# Designing a minibinder against TusB

The target is the sulfurtransferase complex subunit TusB from Thermotogae.

Target sequence: MAMILIKYSDENPISMDLFDIAKEGDEVVLIQDGVLFALGEPPKIYEVLGRGAKVYAVREDLEARGYGEEDSIVPLISYDELIEIVERNEKSIG

Starting binder sequence: SRRKKISEEAWEKVIGKLIQILVNFIERYGNESDKDEDEEKRIRKKWRVIEFLTDIIIDEYYDFEDD

Computed backbone of the complex, before any changes:
Amino acid sequence: MAMILIKYSDENPISMDLFDIAKEGDEVVLIQDGVLFALGEPPKIYEVLGRGAKVYAVREDLEARGYGEEDSIVPLISYDELIEIVERNEKSIG
Amino acid sequence: SRRKKISEEAWEKVIGKLIQILVNFIERYGNESDKDEDEEKRIRKKWRVIEFLTDIIIDEYYDFEDD
Repeated sequence: MAMILIKYSDENPISMDLFDIAKEGDEVVLIQDGVLFALGEPPKIYEVLGRGAKVYAVREDLEARGYGEEDSIVPLISYDELIEIVERNEKSIG
Repeated sequence: SRRKKISEEAWEKVIGKLIQILVNFIERYGNESDKDEDEEKRIRKKWRVIEFLTDIIIDEYYDFEDD
């Protein structure tokens, strides 16, 4: 099980590469501009969910960009929760 | 692109949250009470994660100001 951080929107192609690494049981956390994937476009995020990965978006980052919980197709987590996720994972990618 | 420019007010909120995290960490773990070796390792790891989060937020902030 790995945690994968995605900090760039689809405007940076590395984000698609990072999504492609995600597999069942991995935790993907969308941070900074990466939270824009939580809006559901482009639809890459649905492929990752279909593999059985867990996907979260950081609430503070999403709200900073003018969106709210109602706009997200994935659960939101706080910075405090992000710290706990990073702590519990032996390996992080991103 | 659905990217939206982050307002200065939004940046102040993000920085405020980061400061709150730092203050809470210091309040909880700045005590000189006895801690065993395993707890000290966990606290040090938590500090490294907070440091990592600080670094990526500060880098984004400088990118915002670079115009």

All structures and outcomes here were computed rather than measured, and real binding may differ.

## Ile56 to Phe and Glu60 to Gln

Changing the binder's Ile56 to Phe and Glu60 to Gln left predicted binding unchanged, so the starting design stayed. Phe56 kept a backbone hydrogen bond to the target's Gln32 and added packing against it, Ile31, Tyr79 and Leu82. Gln60 gave up a salt bridge with the target's Arg65 but hydrogen-bonded to Asp61, previously an awkward like-charged neighbor. The binder also shifted, and these changes may have canceled out.

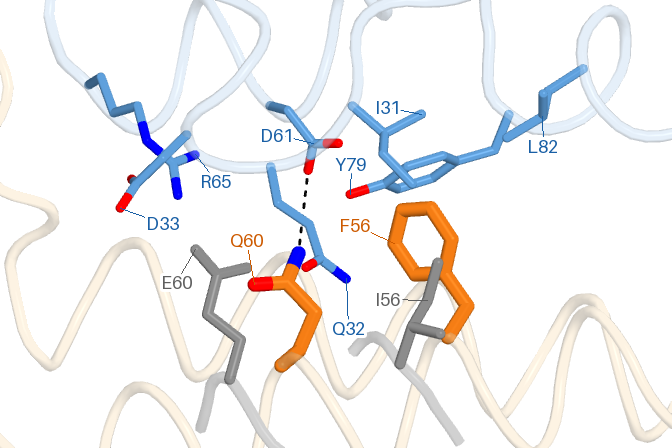
Ile56 to Phe and Glu60 to Gln near the target's Ile31, Gln32, Asp61 and Tyr79, with old side chains gray, new ones orange and target residues blue. The close-ups each come from a single predicted structure, whose polar contacts are dashed; the text goes by what most predictions agree on, which may be fewer bonds.

## Arg2 to Lys and Val49 to Arg

With Arg2 to Lys and Val49 to Arg, the modelled interaction got weaker, and the variant was dropped. Lys2 lost arginine's contacts with the target's Leu39 and Glu41. Arg49, in the binder's second helix, traded packing on the target's Ile83 and Val86 for a salt bridge with Glu87, and the binder moved. Either substitution could have been responsible.

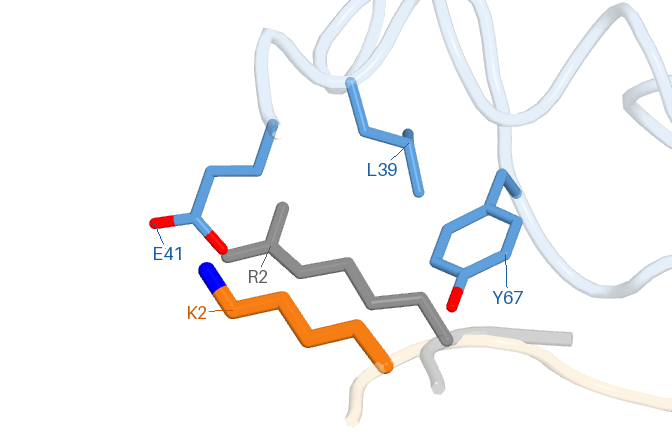
Arg2 to Lys, with the target's Leu39, Glu41 and Tyr67.

## Asp55 to Asn

Asp55 to Asn improved predicted binding and became the best design so far. Neither side chain made steady contact with the target, so the effect was presumably indirect, perhaps from removing a negative charge near an acidic protein. The binder repositioned, bringing its Leu18 onto the target's Tyr79 and its Arg48 to the backbone of Val86 and Glu87.

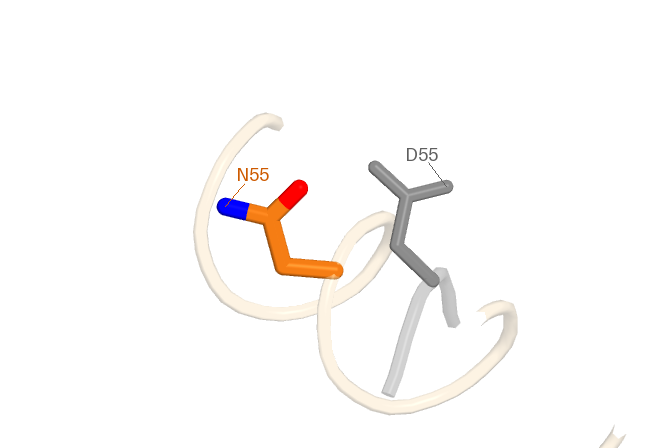
Asp55 to Asn, with no target residue close enough to draw.

## Lys17 to Met, Phe25 to Trp and Arg48 to Ile

Together, Lys17 to Met, Phe25 to Trp and Arg48 to Ile produced a large predicted loss and were discarded. Met17 could not keep lysine's salt bridges with the target's Glu60 and Asp80, nor Ile48 arginine's hydrogen bonds to the backbone of Val86 and Glu87. Trp25 packed more fully on the target's Ile83 and Glu87, but that apparently could not replace the polar contacts.

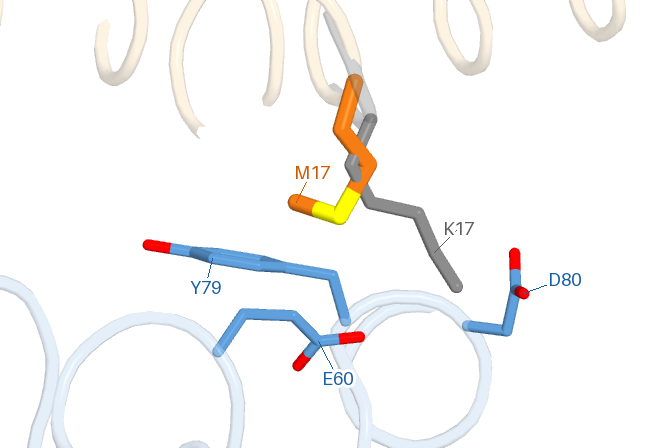
Lys17 to Met, with the target's Glu60, Tyr79 and Asp80.

## Val14 to Met and Ile21 to Ala

Val14 to Met and Ile21 to Ala, both in the first helix, strengthened the modelled interaction and were carried forward. Methionine's longer side chain packed against the target's Asp61 and Ala64, which valine had only grazed. Ala21 largely withdrew from the target's Tyr79, Asp80 and Ile83. Extra reach at one site and less bulk at the other may have seated the helix better.

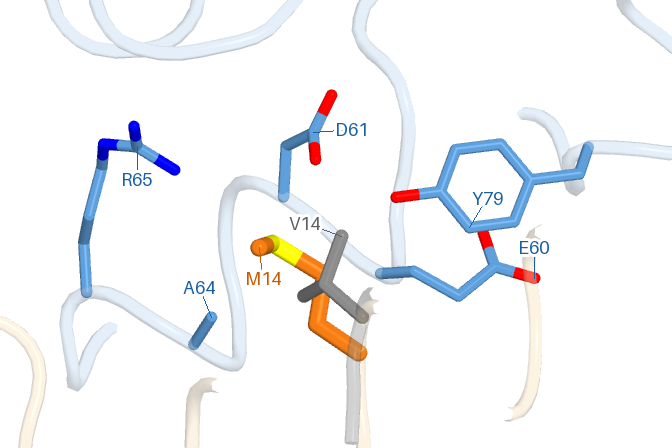
Val14 to Met, with the target's Glu60, Asp61 and Ala64.

## Ala21 to Gln

Predicted binding was reduced by Ala21 to Gln, so alanine stayed. Glutamine packed on the target's Tyr79 and Ile83 and hydrogen-bonded to Asp80, but the binder's Arg3 and Lys17 lost contacts elsewhere. A longer polar side chain here may have disturbed the wider fit.

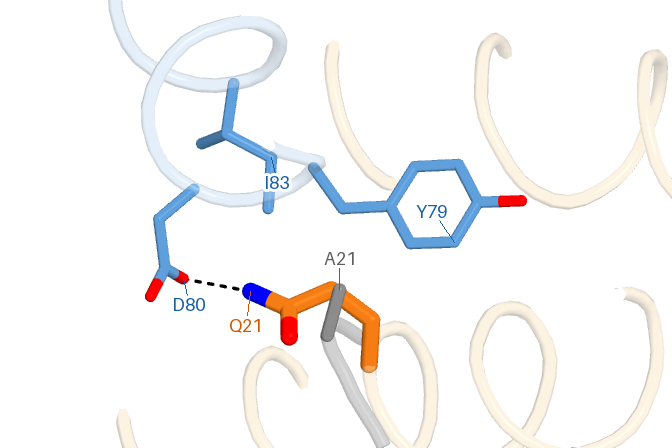
Ala21 to Gln, with the target's Tyr79, Asp80 and Ile83.

## Arg2 to Gln and Glu60 to Leu

Arg2 to Gln with Glu60 to Leu made no predicted difference and was not kept. Gln2 exchanged hydrogen bonds with the target's Leu36, Glu41 and Tyr67 for one with Glu11. Leu60 lost the hydrogen bond to the target's Gln32, but also the repulsion from Asp61, which may have compensated.

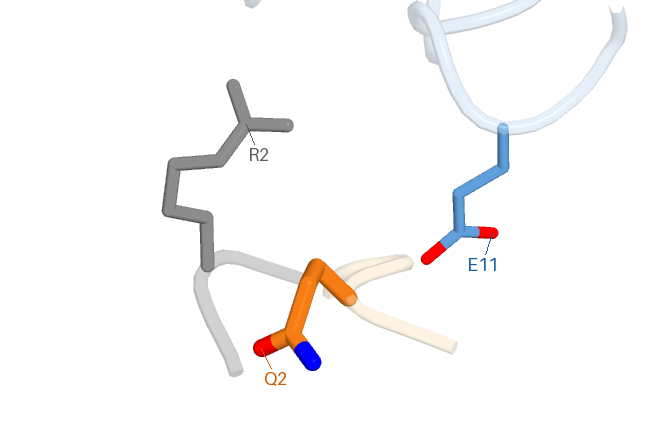
Arg2 to Gln near the target's Glu11, with the old binder laid onto the new pose.

## Met14 to Val and Phe25 to Gly

The modelled interaction became much weaker with Met14 to Val and Phe25 to Gly, and both were rejected. Val14 again only brushed the target's Asp61 and Ala64, while Gly25 lost the packing on Ile83. Glycine also tends to destabilize helices, so the first helix may have suffered in both grip and shape.

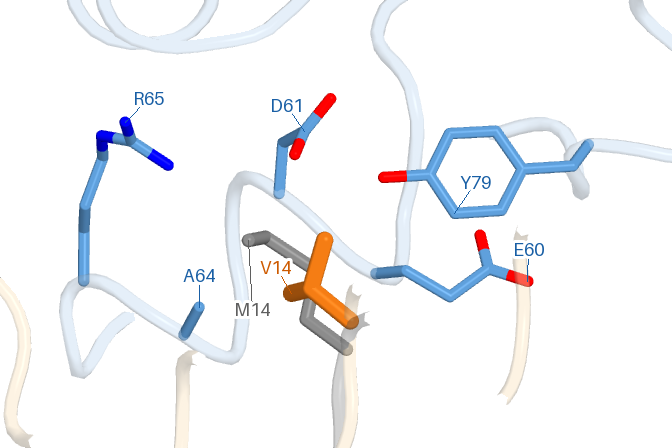
Met14 to Val, with the target's Glu60, Asp61 and Ala64.

## Ala21 to His and Leu53 to Lys

Combining Ala21 to His with Leu53 to Lys sharply reduced predicted binding, and the variant was set aside. It could not be placed reliably on the target, leaving its contacts unknown. Both original residues had faced the target's Ile83, a hydrophobic spot probably ill suited to a polar ring or a charge.

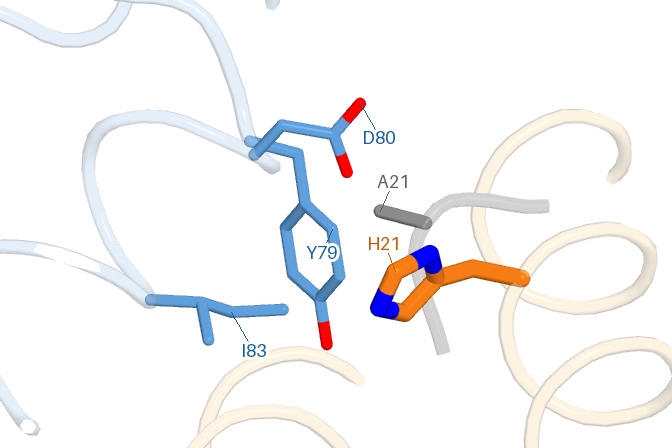
Ala21 to His, with the target's Tyr79, Asp80 and Ile83.

## Glu60 to Gln

On its own, Glu60 to Gln left predicted binding unchanged, and glutamate was retained. Glutamine still packed on the target's Gln32, but its hydrogen bond went to Asp61 instead. Relieving the like-charge pairing brought no evident benefit.

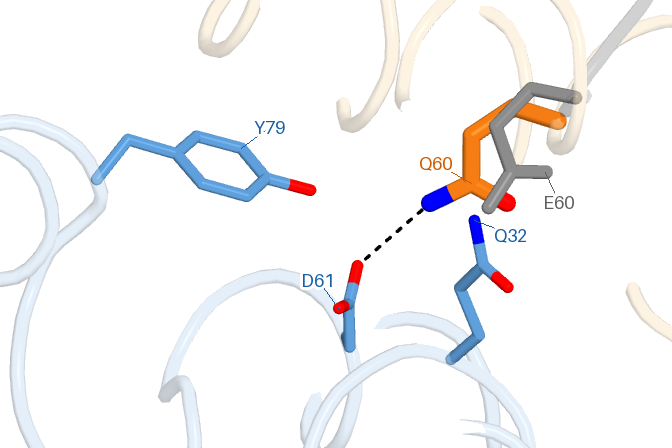
Glu60 to Gln, with the target's Gln32, Asp61 and Tyr79.

## Asp38 to Gly

Asp38 to Gly had no effect on the modelled interaction and was not adopted. This loop position made no lasting target contact in either form. Unlike at position 55, removing a negative charge did not help.

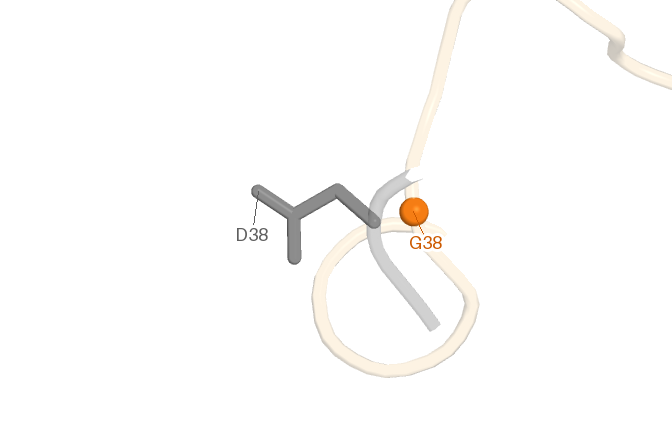
Asp38 to Gly, with no target residue within drawing range.

## Lys4 to Ala, Asp59 to Glu and Asp63 to Asn

Lys4 to Ala, Asp59 to Glu and Asp63 to Asn gave a predicted gain and a new best design so far. Ala4 lost the packing on the target's Tyr67, Glu59 preserved a salt bridge with the target's Lys7, and position 63 stayed out of contact. These contacts do not explain the gain, though glutamate's longer reach or the removal of Asp63's charge might have contributed.

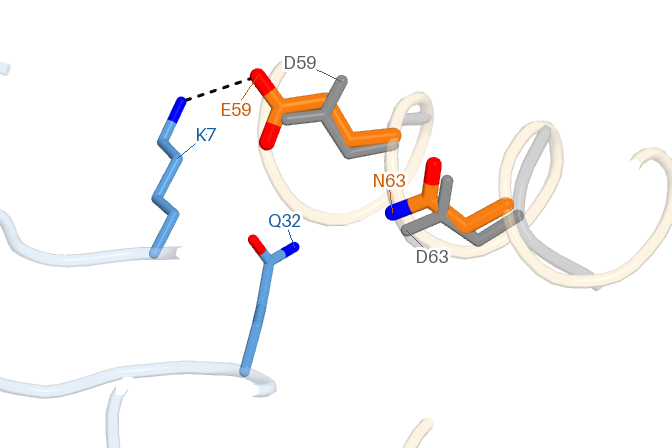
Asp59 to Glu and Asp63 to Asn, with the target's Lys7 and Gln32.

## Asn24 to Arg and Lys46 to Phe

With Asn24 to Arg and Lys46 to Phe, predicted binding improved, and both were carried forward. Arg24 formed a salt bridge with the target's Asp80, where asparagine had made no steady contact, and the binder's Arg28 paired with Glu87. Position 46 had no stable target contact before or after. The new charge pairs are the likelier explanation, although neither substitution was tried alone.

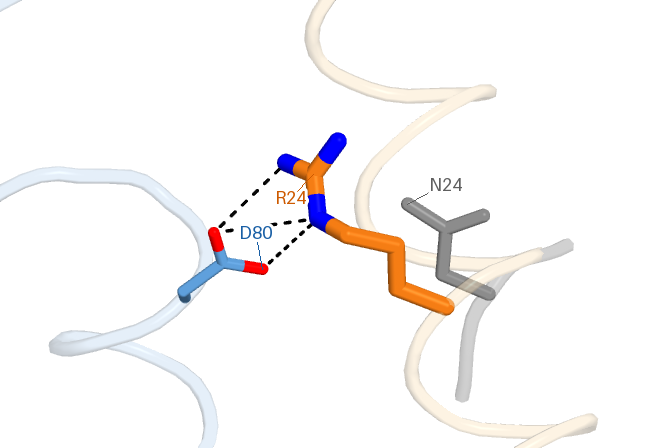
Asn24 to Arg, with the target's Asp80.

## Ile6 to Val

Shortening Ile6 to Val left the modelled interaction about as strong, so isoleucine stayed. Valine still packed on the target's Arg65 but no longer on Ala64. New contacts from the binder's Ser1, Ala4 and Lys45 may have made up the difference.

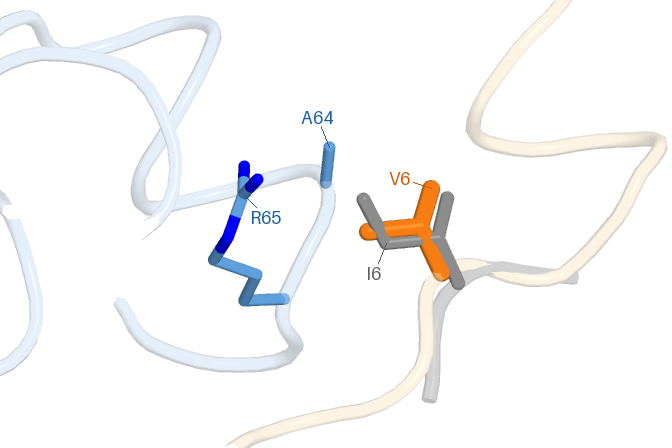
Ile6 to Val, with the target's Ala64 and Arg65.

## Ile6 to Glu and Leu53 to Ala

Ile6 to Glu and Leu53 to Ala caused a large predicted loss and went no further. Glu6 lost contact with the target's Ala64 and Arg65, and Ala53 no longer reached Ile83. The binder's Ala10 and Met14 also came off Ala64. Removing hydrophobic packing at separate sites probably loosened the interface.

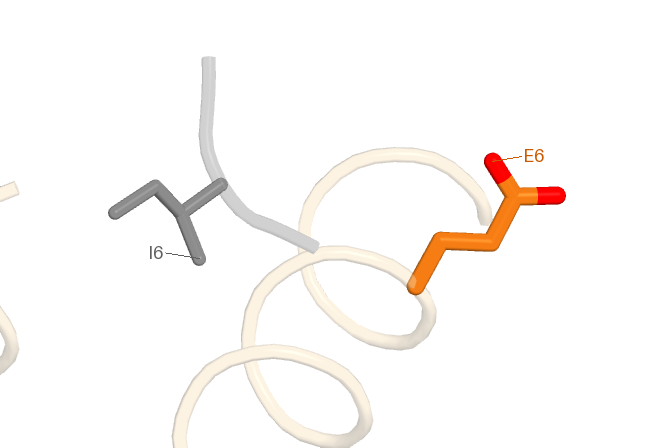
Ile6 to Glu, with the old binder laid onto the new pose and no target residue near enough to draw.

## Arg3 to His and Ile56 to Val

Predicted binding held steady with Arg3 to His and Ile56 to Val, and neither was kept. Position 3 had no steady target contact either way. Valine only skimmed the target's Ile31, where isoleucine had packed, suggesting that this contact was not critical.

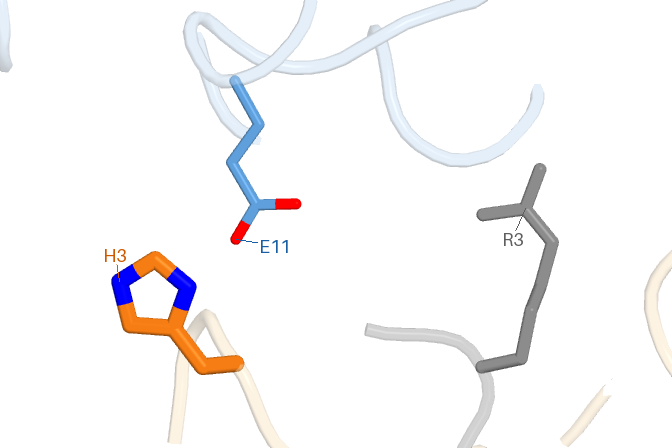
Arg3 to His near the target's Glu11, with the old binder laid onto the new pose.

## Ala21 to Gln, Val49 to Asn and Ile56 to Met

Ala21 to Gln, Val49 to Asn and Ile56 to Met greatly weakened the modelled interaction and were rejected. Gln21, already unfavorable alone, again hydrogen-bonded to the target's Asp80. Asn49 swapped packing on the target's Ile83 and Val86 for a hydrogen bond to Glu87, while Met56 packed on Ile31 and Leu82. As with Arg49, a polar contact may have been a poor replacement for hydrophobic packing.

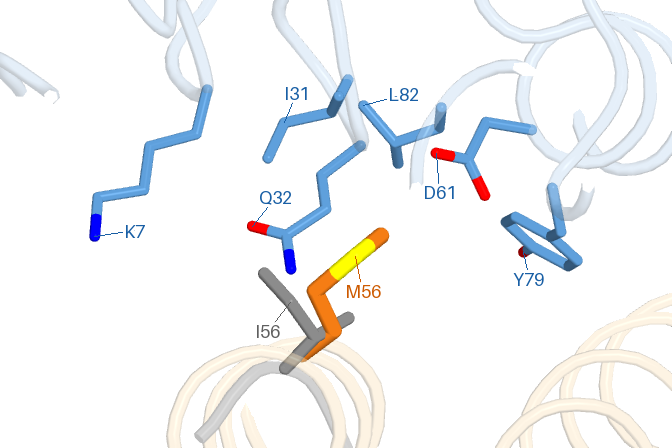
Ile56 to Met, with the target's Ile31, Gln32 and Leu82.

## The best design and what TusB wants

The best design overall carried Lys4 to Ala, Val14 to Met, Ile21 to Ala, Asn24 to Arg, Lys46 to Phe, Asp55 to Asn, Asp59 to Glu and Asp63 to Asn. Its predicted binding was much stronger than that of the starting design, and its interface was modelled with confidence.

Final binder sequence: SRRAKISEEAWEKMIGKLIQALVRFIERYGNESDKDEDEEKRIRKFWRVIEFLTNIIIEEYYNFEDD

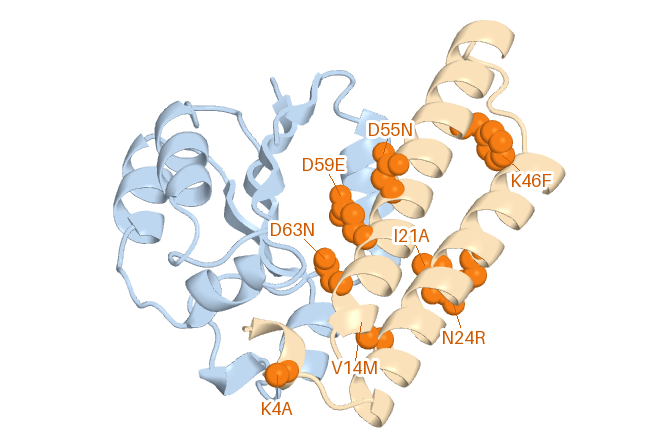
The final complex, with the target pale blue, the binder pale orange and side chains that differ from the start as orange spheres.

The predictions favor hydrophobic cover for the target's Tyr79, Leu82, Ile83 and Val86, supplied by the binder's Leu18, Phe25, Val49, Phe52 and Leu53, with a small residue at position 21. They also favor nonpolar packing around the target's Ala64, from the binder's Ile6, Ala10 and the long side chain of Met14.

Around this core, the predictions favor the binder's Lys17, Arg24 and Arg28 opposite the target's Glu63, Asp80 and Glu87, and its Glu59 opposite Lys7. Arg48 adds hydrogen bonds to the target's backbone, and neutral Asn is preferred to Asp at binder position 55. Binder positions 3, 38, 56 and 60 appear more tolerant.

In these models, the things to avoid are glutamine at binder position 21 and, judging from combined substitutions only, polar or charged residues at 6, 49 and 53, loss of bulk at 25 or 53, and nonpolar replacements for Lys17 and Arg48.